# Side-chain replacements in a nanobody against an archaeal single-stranded DNA-binding protein

Target, a single-stranded DNA-binding protein from Euryarchaeota (possibly one domain of it): MTLQKLSLADCIRNLKEGINDFYVEVEVLNVERRMITSKGNIFVRALIKEGDTIATLVVWSSVKNTKNIEVIERNPARIRIIRPIKPSEWGTKDYNVDIWAHENITKIEEI

Starting nanobody: EVQLVESGGGVVQPGGSLRLSCVASRIDFSKSVMAWYRQTPGNQRDWLATITSNGKKVYADSVKGRFTVSRDNAKNTVYLQMNSLRPEDTALYYCRDFYYGYWGQGTLVTVSS

This is the structural model for those sequences.
Amino acid sequence: MTLQKLSLADCIRNLKEGINDFYVEVEVLNVERRMITSKGNIFVRALIKEGDTIATLVVWSSVKNTKNIEVIERNPARIRIIRPIKPSEWGTKDYNVDIWAHENITKIEEI
Amino acid sequence: EVQLVESGGGVVQPGGSLRLSCVASRIDFSKSVMAWYRQTPGNQRDWLATITSNGKKVYADSVKGRFTVSRDNAKNTVYLQMNSLRPEDTALYYCRDFYYGYWGQGTLVTVSS
């Protein structure tokens, strides 16, 4: 196993374009009802916390793989986010988003 | 665009209390997640407290037990009750709409003897 665990604060500071080969473990404080775009993409926004760091996670899925969505929608108390994604400037124009998770890159596990 | 206006800051002696208010407009406040932060010169803003749309309250360890966040959805207002104030609580205090990320302009709290 080669992935390093980071704190949530360090995760947010170190997210980069491309592959982020680390994971974080966080409390889940609030999970919003899913949103579905006209193209069928599914988004779920959640509030997450570790220590004194609080952040917004968006779990994003296209049509065929909803495993991360299913995990977050169970309202778990704690999750592991493996290979989180840096939100793009265009995708955060109208909303505060600190971390993206996407079906083909990120794995979300209940812990 | 969302507007957030903080008020209630002022000068208070150590051990004193102060209540901050933040009035939000042009937001669906009943569904919002609101937070309080503070900032000292030369430093980043520190998170203090969050209140979710259904009333769940979460606090930073440094203020737990001394500060209380609350909301009044009929008035589109979030509050921060600050008790047992210390000189290190001196800062510019901001409210934040957590989902859209807007900030208010801040209200100054000074705790000095």

Numbering runs sequentially along each chain, without an antibody numbering scheme. All structures were modelled, and every gain, loss or tie below was a computed estimate, not a measurement.

The site combined target strands carrying Leu29, Asn30, Arg45, Leu47, Lys49 and Ile54 with loops carrying Glu32, Asp52, Tyr95 and Asn96. The nanobody initially met it through framework Trp47 and Asp61, CDR2 Thr50 and Val58, and CDR3 Arg96, Phe98, Tyr99 and Tyr100. Each candidate was built on the current lead, the best design up to that point.

## Candidate 1: F98Y

F98Y in CDR3 weakened predicted binding. Phe98 had rested on the target's Leu47, Ile54 and Ala55, with its backbone hydrogen-bonded to Asn96. Tyrosine added only a hydroxyl, yet no reliable pose emerged, so the cause was unclear.

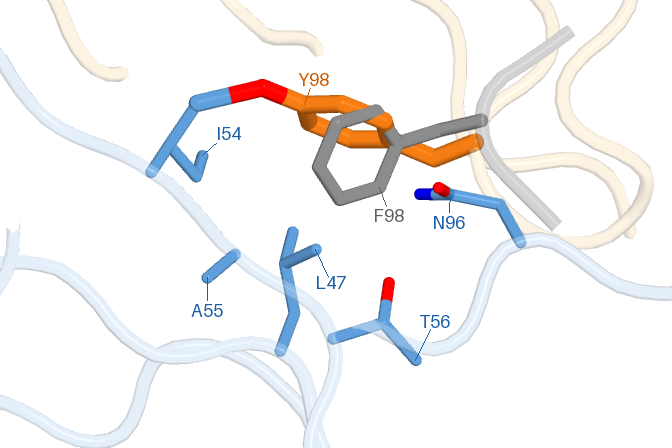
F98Y near target Leu47, Ile54 and Asn96, with the old side chain gray, the new one orange and target residues blue. The close-ups each come from a single predicted structure, whose polar contacts are dashed; the discussion ignores those that don't recur across predictions.

## Candidate 2: V58E

With V58E in CDR2, predicted binding was weaker. Val58 had lain against the target's Leu29 and Lys49. Glutamate might have paired with that lysine, but the complex could not be modelled confidently. A charge may have been a poor neighbour for the leucine.

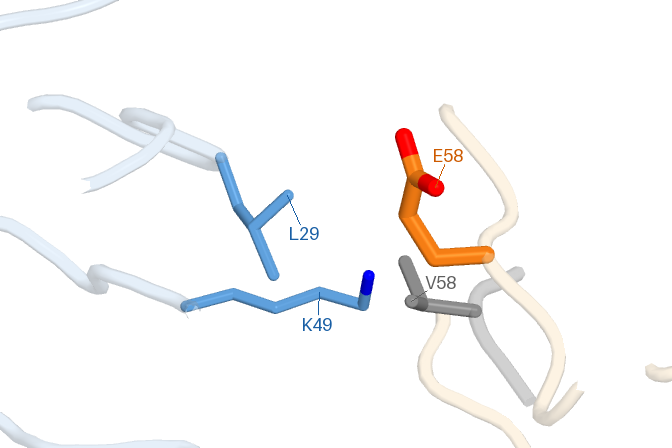
V58E beside target Leu29 and Lys49.

## Candidate 3: V58L

V58L gave weaker predicted binding too. Leucine kept the position hydrophobic, but left no dependable pose in place of valine's contacts with target Leu29 and Lys49. Together, the two replacements suggested a preference for a short side chain.

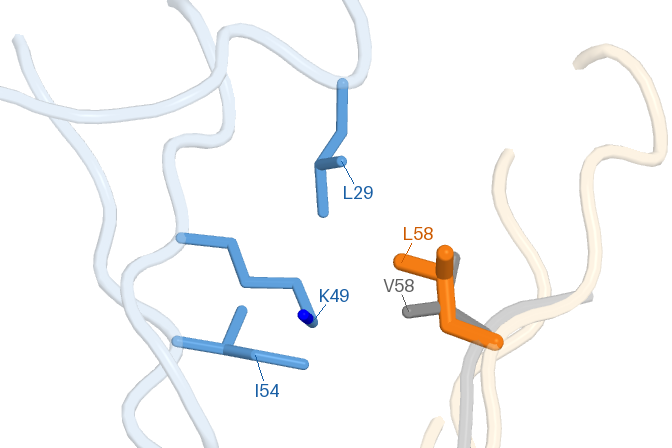
V58L with target Leu29, Lys49 and Ile54.

## Candidate 4: Y99D

Predicted binding fell with Y99D in CDR3. Tyr99 had hydrogen-bonded to target Asn30, leaned on Glu32 and Arg45, and paired backbone to backbone with Asn96. The aspartate version had no convincing placement, perhaps because it gave up the ring's surface and brought negative charge near Glu32.

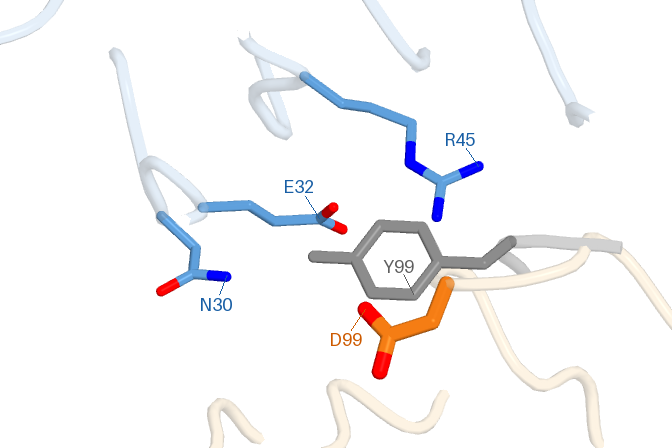
Y99D near target Asn30, Glu32 and Arg45.

## Candidate 5: R96P

R96P, at the base of CDR3, lowered predicted binding. The binder's Arg96 had hydrogen-bonded to the target's Asn96. Proline cannot donate such a bond and restricts the backbone, and either could explain why the pose became uncertain.

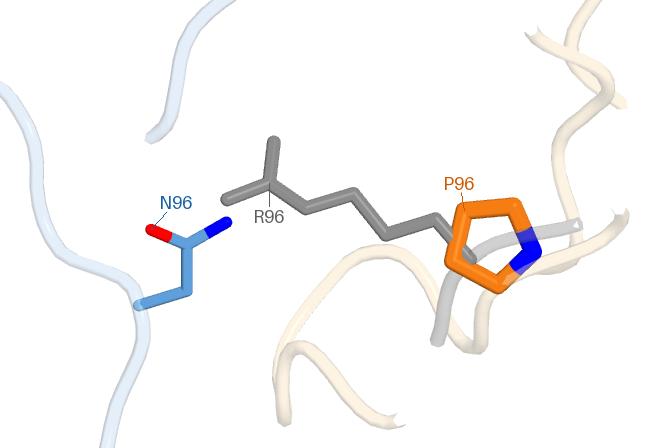
R96P beside target Asn96.

## Candidate 6: F98V and Y99H

Combining F98V and Y99H made predicted binding weaker. Both CDR3 side chains shrank, one formerly over target Leu47 and Ile54, the other over Glu32 and Arg45. No trustworthy complex resulted, and the loss could not be assigned to either alone.

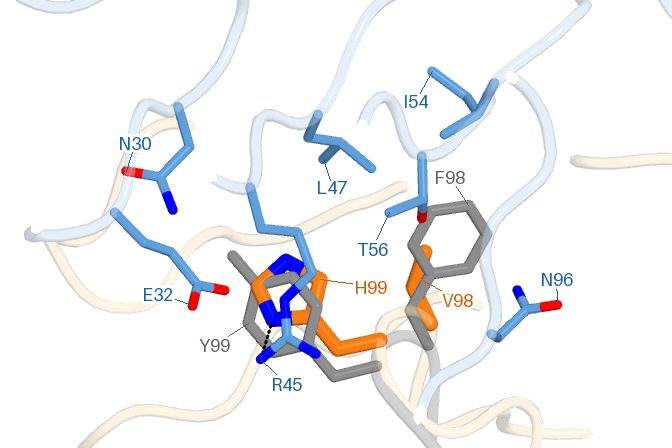
F98V and Y99H among target Asn30, Glu32, Arg45, Leu47 and Ile54.

## Candidate 7: Y59R and Y99A

Y59R in CDR2, together with Y99A, reduced predicted binding. Tyr59 had only grazed target Lys49, whose charge arginine would share, while alanine removed the ring that met target Asn30, Glu32 and Arg45. Either could have contributed, and the binding mode was unresolved.

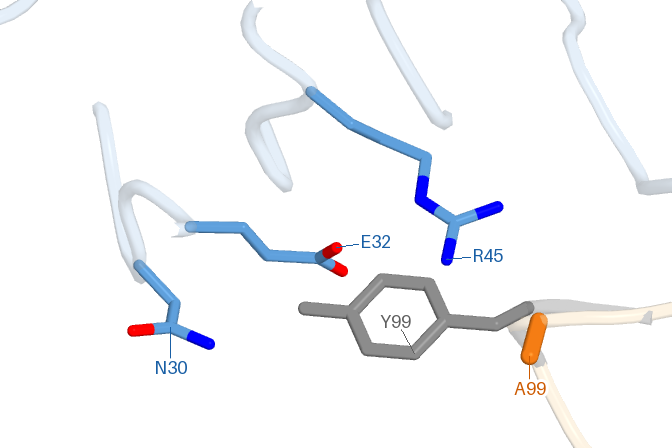
Y99A near target Asn30, Glu32 and Arg45.

## Candidate 8: T52E and F98Y

Predicted binding was weaker for T52E in CDR2 plus F98Y. Thr52 had just brushed target Leu47, against which Phe98 packed. As with F98Y alone, no credible pose appeared, so little could be learned about the glutamate.

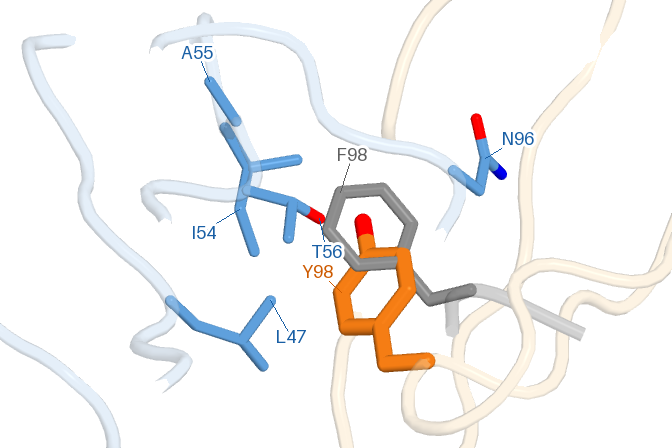
F98Y with target Leu47, Ile54, Ala55 and Asn96.

## Candidate 9: Y99L and G101D

The CDR3 pair Y99L and G101D weakened predicted binding. Leucine lacked the hydroxyl for Tyr99's bond to target Asn30, and aspartate replaced a flexible glycine at the edge of target Asn96. The model settled on no clear arrangement, and the two effects were inseparable.

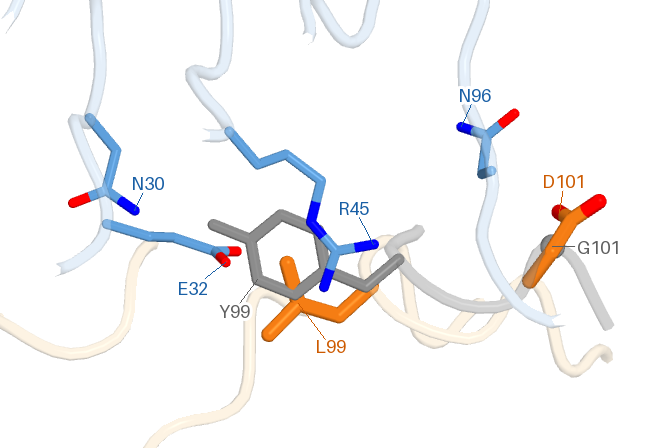
Y99L and G101D near target Asn30, Glu32, Arg45 and Asn96.

## Candidate 10: Y100F

Y100F in CDR3 left predicted binding about the same. Both rings packed against target Tyr95, suggesting that the hydroxyl contributed little. The starting sequence remained the current lead.

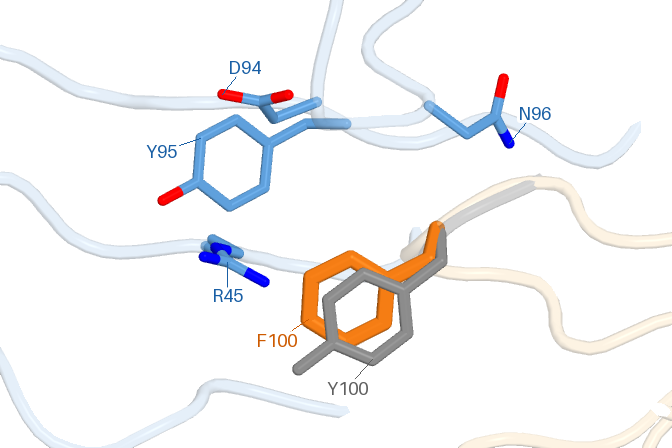
Y100F near target Asp94, Tyr95 and Asn96.

## Candidate 11: V33P

V33P in CDR1 strengthened predicted binding. Val33 had hardly reached target Asn30 and Leu47, whereas proline sat firmly on Leu47. Its compact hydrophobic ring probably suited the leucine and may have stiffened the loop.

Elsewhere, the binder's Thr50 left target Ile54, and its Asp61 lost both a backbone hydrogen bond to target Asp52 and an unfavorable closeness to that residue's negative charge. This candidate became the current lead.

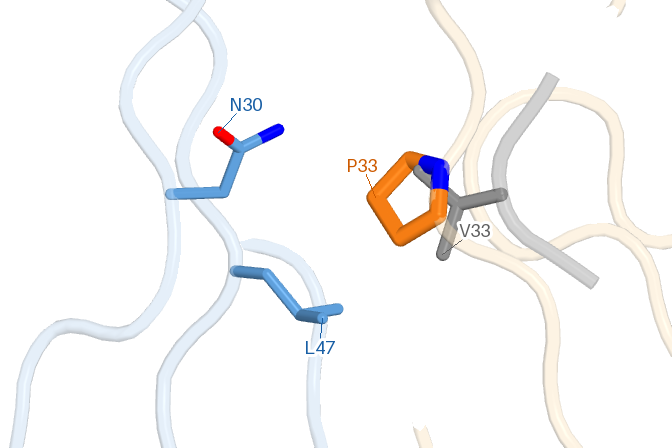
V33P beside target Asn30 and Leu47.

## Candidate 12: Y99I

Predicted binding hardly moved with Y99I. In the current lead, Tyr99 packed only on target Arg45, and isoleucine traded that for Tyr95. Both kept the backbone pairing with target Asn96, so one modest contact apparently substituted for another. Tyrosine was retained.

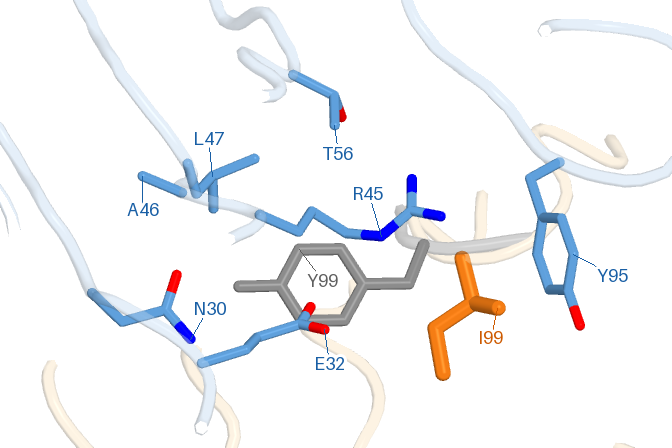
Y99I among target Arg45, Leu47, Thr56 and Tyr95.

## Candidate 13: F98L

F98L made no real difference to predicted binding. Leucine kept the backbone bond to target Asn96 but lost phenylalanine's packing on Leu47 and Ile54. The binder's Thr50 regained target Ile54, its Asp61 returned to Asp52 with both bond and repulsion, and its Thr52 left Asn30. These shifts may have cancelled out, and the replacement was not kept.

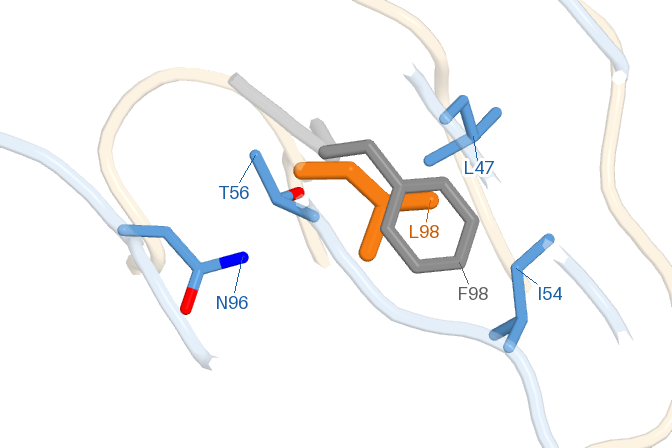
F98L near target Leu47, Ile54, Thr56 and Asn96.

## Candidate 14: Y99W

With Y99W, predicted binding was stronger. Where tyrosine had packed on target Arg45 alone, tryptophan covered Glu32, Arg45, Ala46, Leu47 and Thr56 while preserving the backbone pairing with Asn96. The broad indole probably suited this shallow mix of nonpolar groups and long charged side chains. The current lead now carried V33P and Y99W.

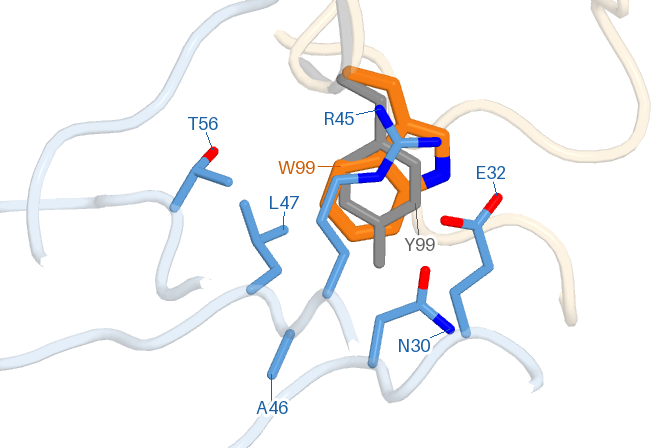
Y99W against target Glu32, Arg45, Ala46, Leu47 and Thr56.

## Candidate 15: P33T and F98H

Together, P33T and F98H gave weaker predicted binding. Threonine only skimmed target Asn30 and Leu47, giving up proline's packing, while histidine kept phenylalanine's contacts with Leu47, Ile54 and Asn96. The binder's Thr52 left target Leu29, and its Ala60 and Asp61 approached Asp52, restoring Asp61's backbone bond and charge repulsion.

Losing proline was a plausible cause, but histidine's greater polarity could also have mattered. Neither replacement was kept.

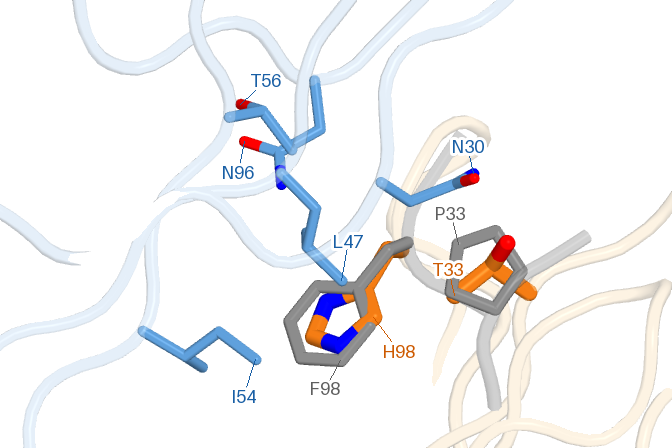
P33T and F98H near target Asn30, Leu47, Ile54 and Asn96.

## Candidate 16: K31R and F98Y

Predicted binding rose with K31R in CDR1 plus F98Y. Lys31 had made no lasting contact, and arginine came near target Arg33, a like-charge pairing that would not normally help. Tyr98 kept phenylalanine's packing on target Leu47 and Ile54 and its backbone bond to Asn96, while the binder's Pro33 added contact with Asn30.

The contacts did not clearly explain the gain, and neither replacement could be credited alone. Both entered the current lead. Since F98Y had hurt the starting design, its effect seemed to depend on the surrounding sequence.

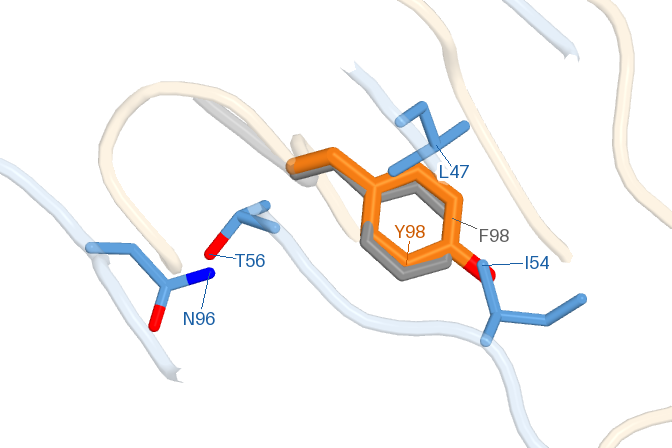
F98Y beside target Leu47, Ile54, Thr56 and Asn96.

## Candidate 17: T52N

T52N weakened predicted binding. Thr52 had packed on target Leu29 and Asn30. Asparagine kept the latter contact but exchanged the Leu29 packing for a hydrogen bond to its backbone, and the binder's Lys56 lost a salt bridge to target Glu27. The new bond apparently did not repay those losses, so threonine stayed.

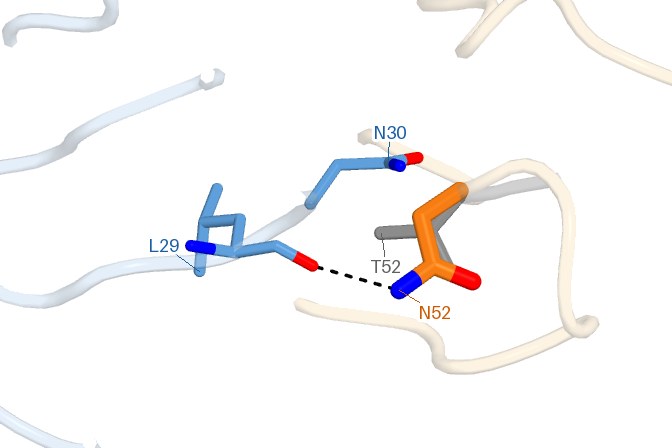
T52N with target Leu29 and Asn30.

## Candidate 18: S30R

S30R in CDR1 left predicted binding essentially unchanged. Neither serine nor arginine held a contact with the target, which probably explained the tie, although the binder's Trp99 lost a backbone bond to target Arg45. Serine was retained.

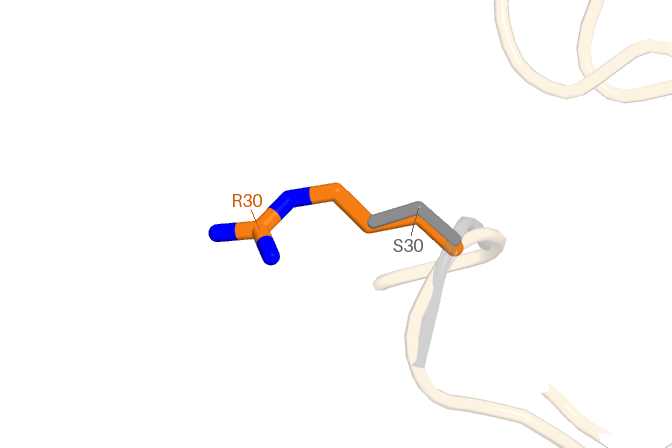
S30R, with no target residue close enough to be drawn.

## The resulting design

Candidate 16 was the best overall, carrying K31R, V33P, F98Y and Y99W. Its predicted binding was far stronger than that of the starting nanobody, though the modelled interface was only moderately confident.

Final sequence: EVQLVESGGGVVQPGGSLRLSCVASRIDFSRSPMAWYRQTPGNQRDWLATITSNGKKVYADSVKGRFTVSRDNAKNTVYLQMNSLRPEDTALYYCRDYWYGYWGQGTLVTVSS

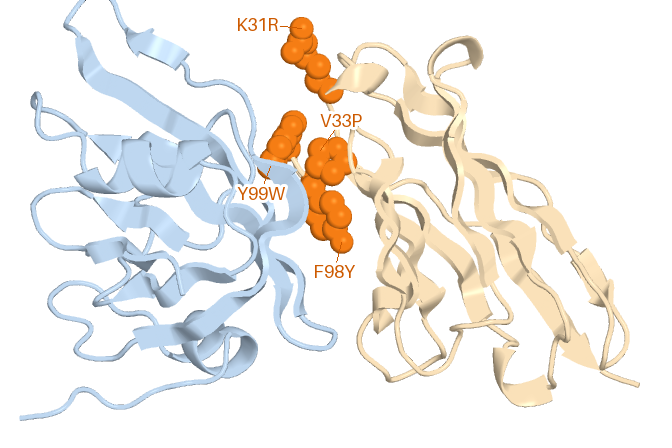
The whole final complex, with the target pale blue, the binder pale orange and side chains that differ from the start as orange spheres.

## What this target wants from a binder

The predictions favored covering the area around target Leu47 from both CDR1 and CDR3. Proline at binder position 33 and tryptophan at 99 were the two individually supported gains, with the indole spanning target Glu32, Arg45 and Thr56 as well. Positions 98 and 99 both bonded through their backbones to target Asn96. An aromatic ring at 98 covered target Leu47 and Ile54, although leucine was tolerated and tyrosine was favored only alongside Arg31 in the Pro33 and Trp99 background. Either tyrosine or phenylalanine at 100 served against target Tyr95.

In CDR2, the models preferred short, branched side chains beside target Leu29, namely Thr52 and Val58. The binder's Ser53 hydrogen-bonded to target Asn30, its Lys56 paired with Glu27, and its framework Trp47 lay on Lys49, Asp52 and Ile54, though none of these three was varied.

The predictions argued against glutamate or leucine at binder position 58, aspartate at 99, proline at 96 and asparagine at 52. Most of those were tried only on the starting design, where the resulting poses were too uncertain to establish a cause.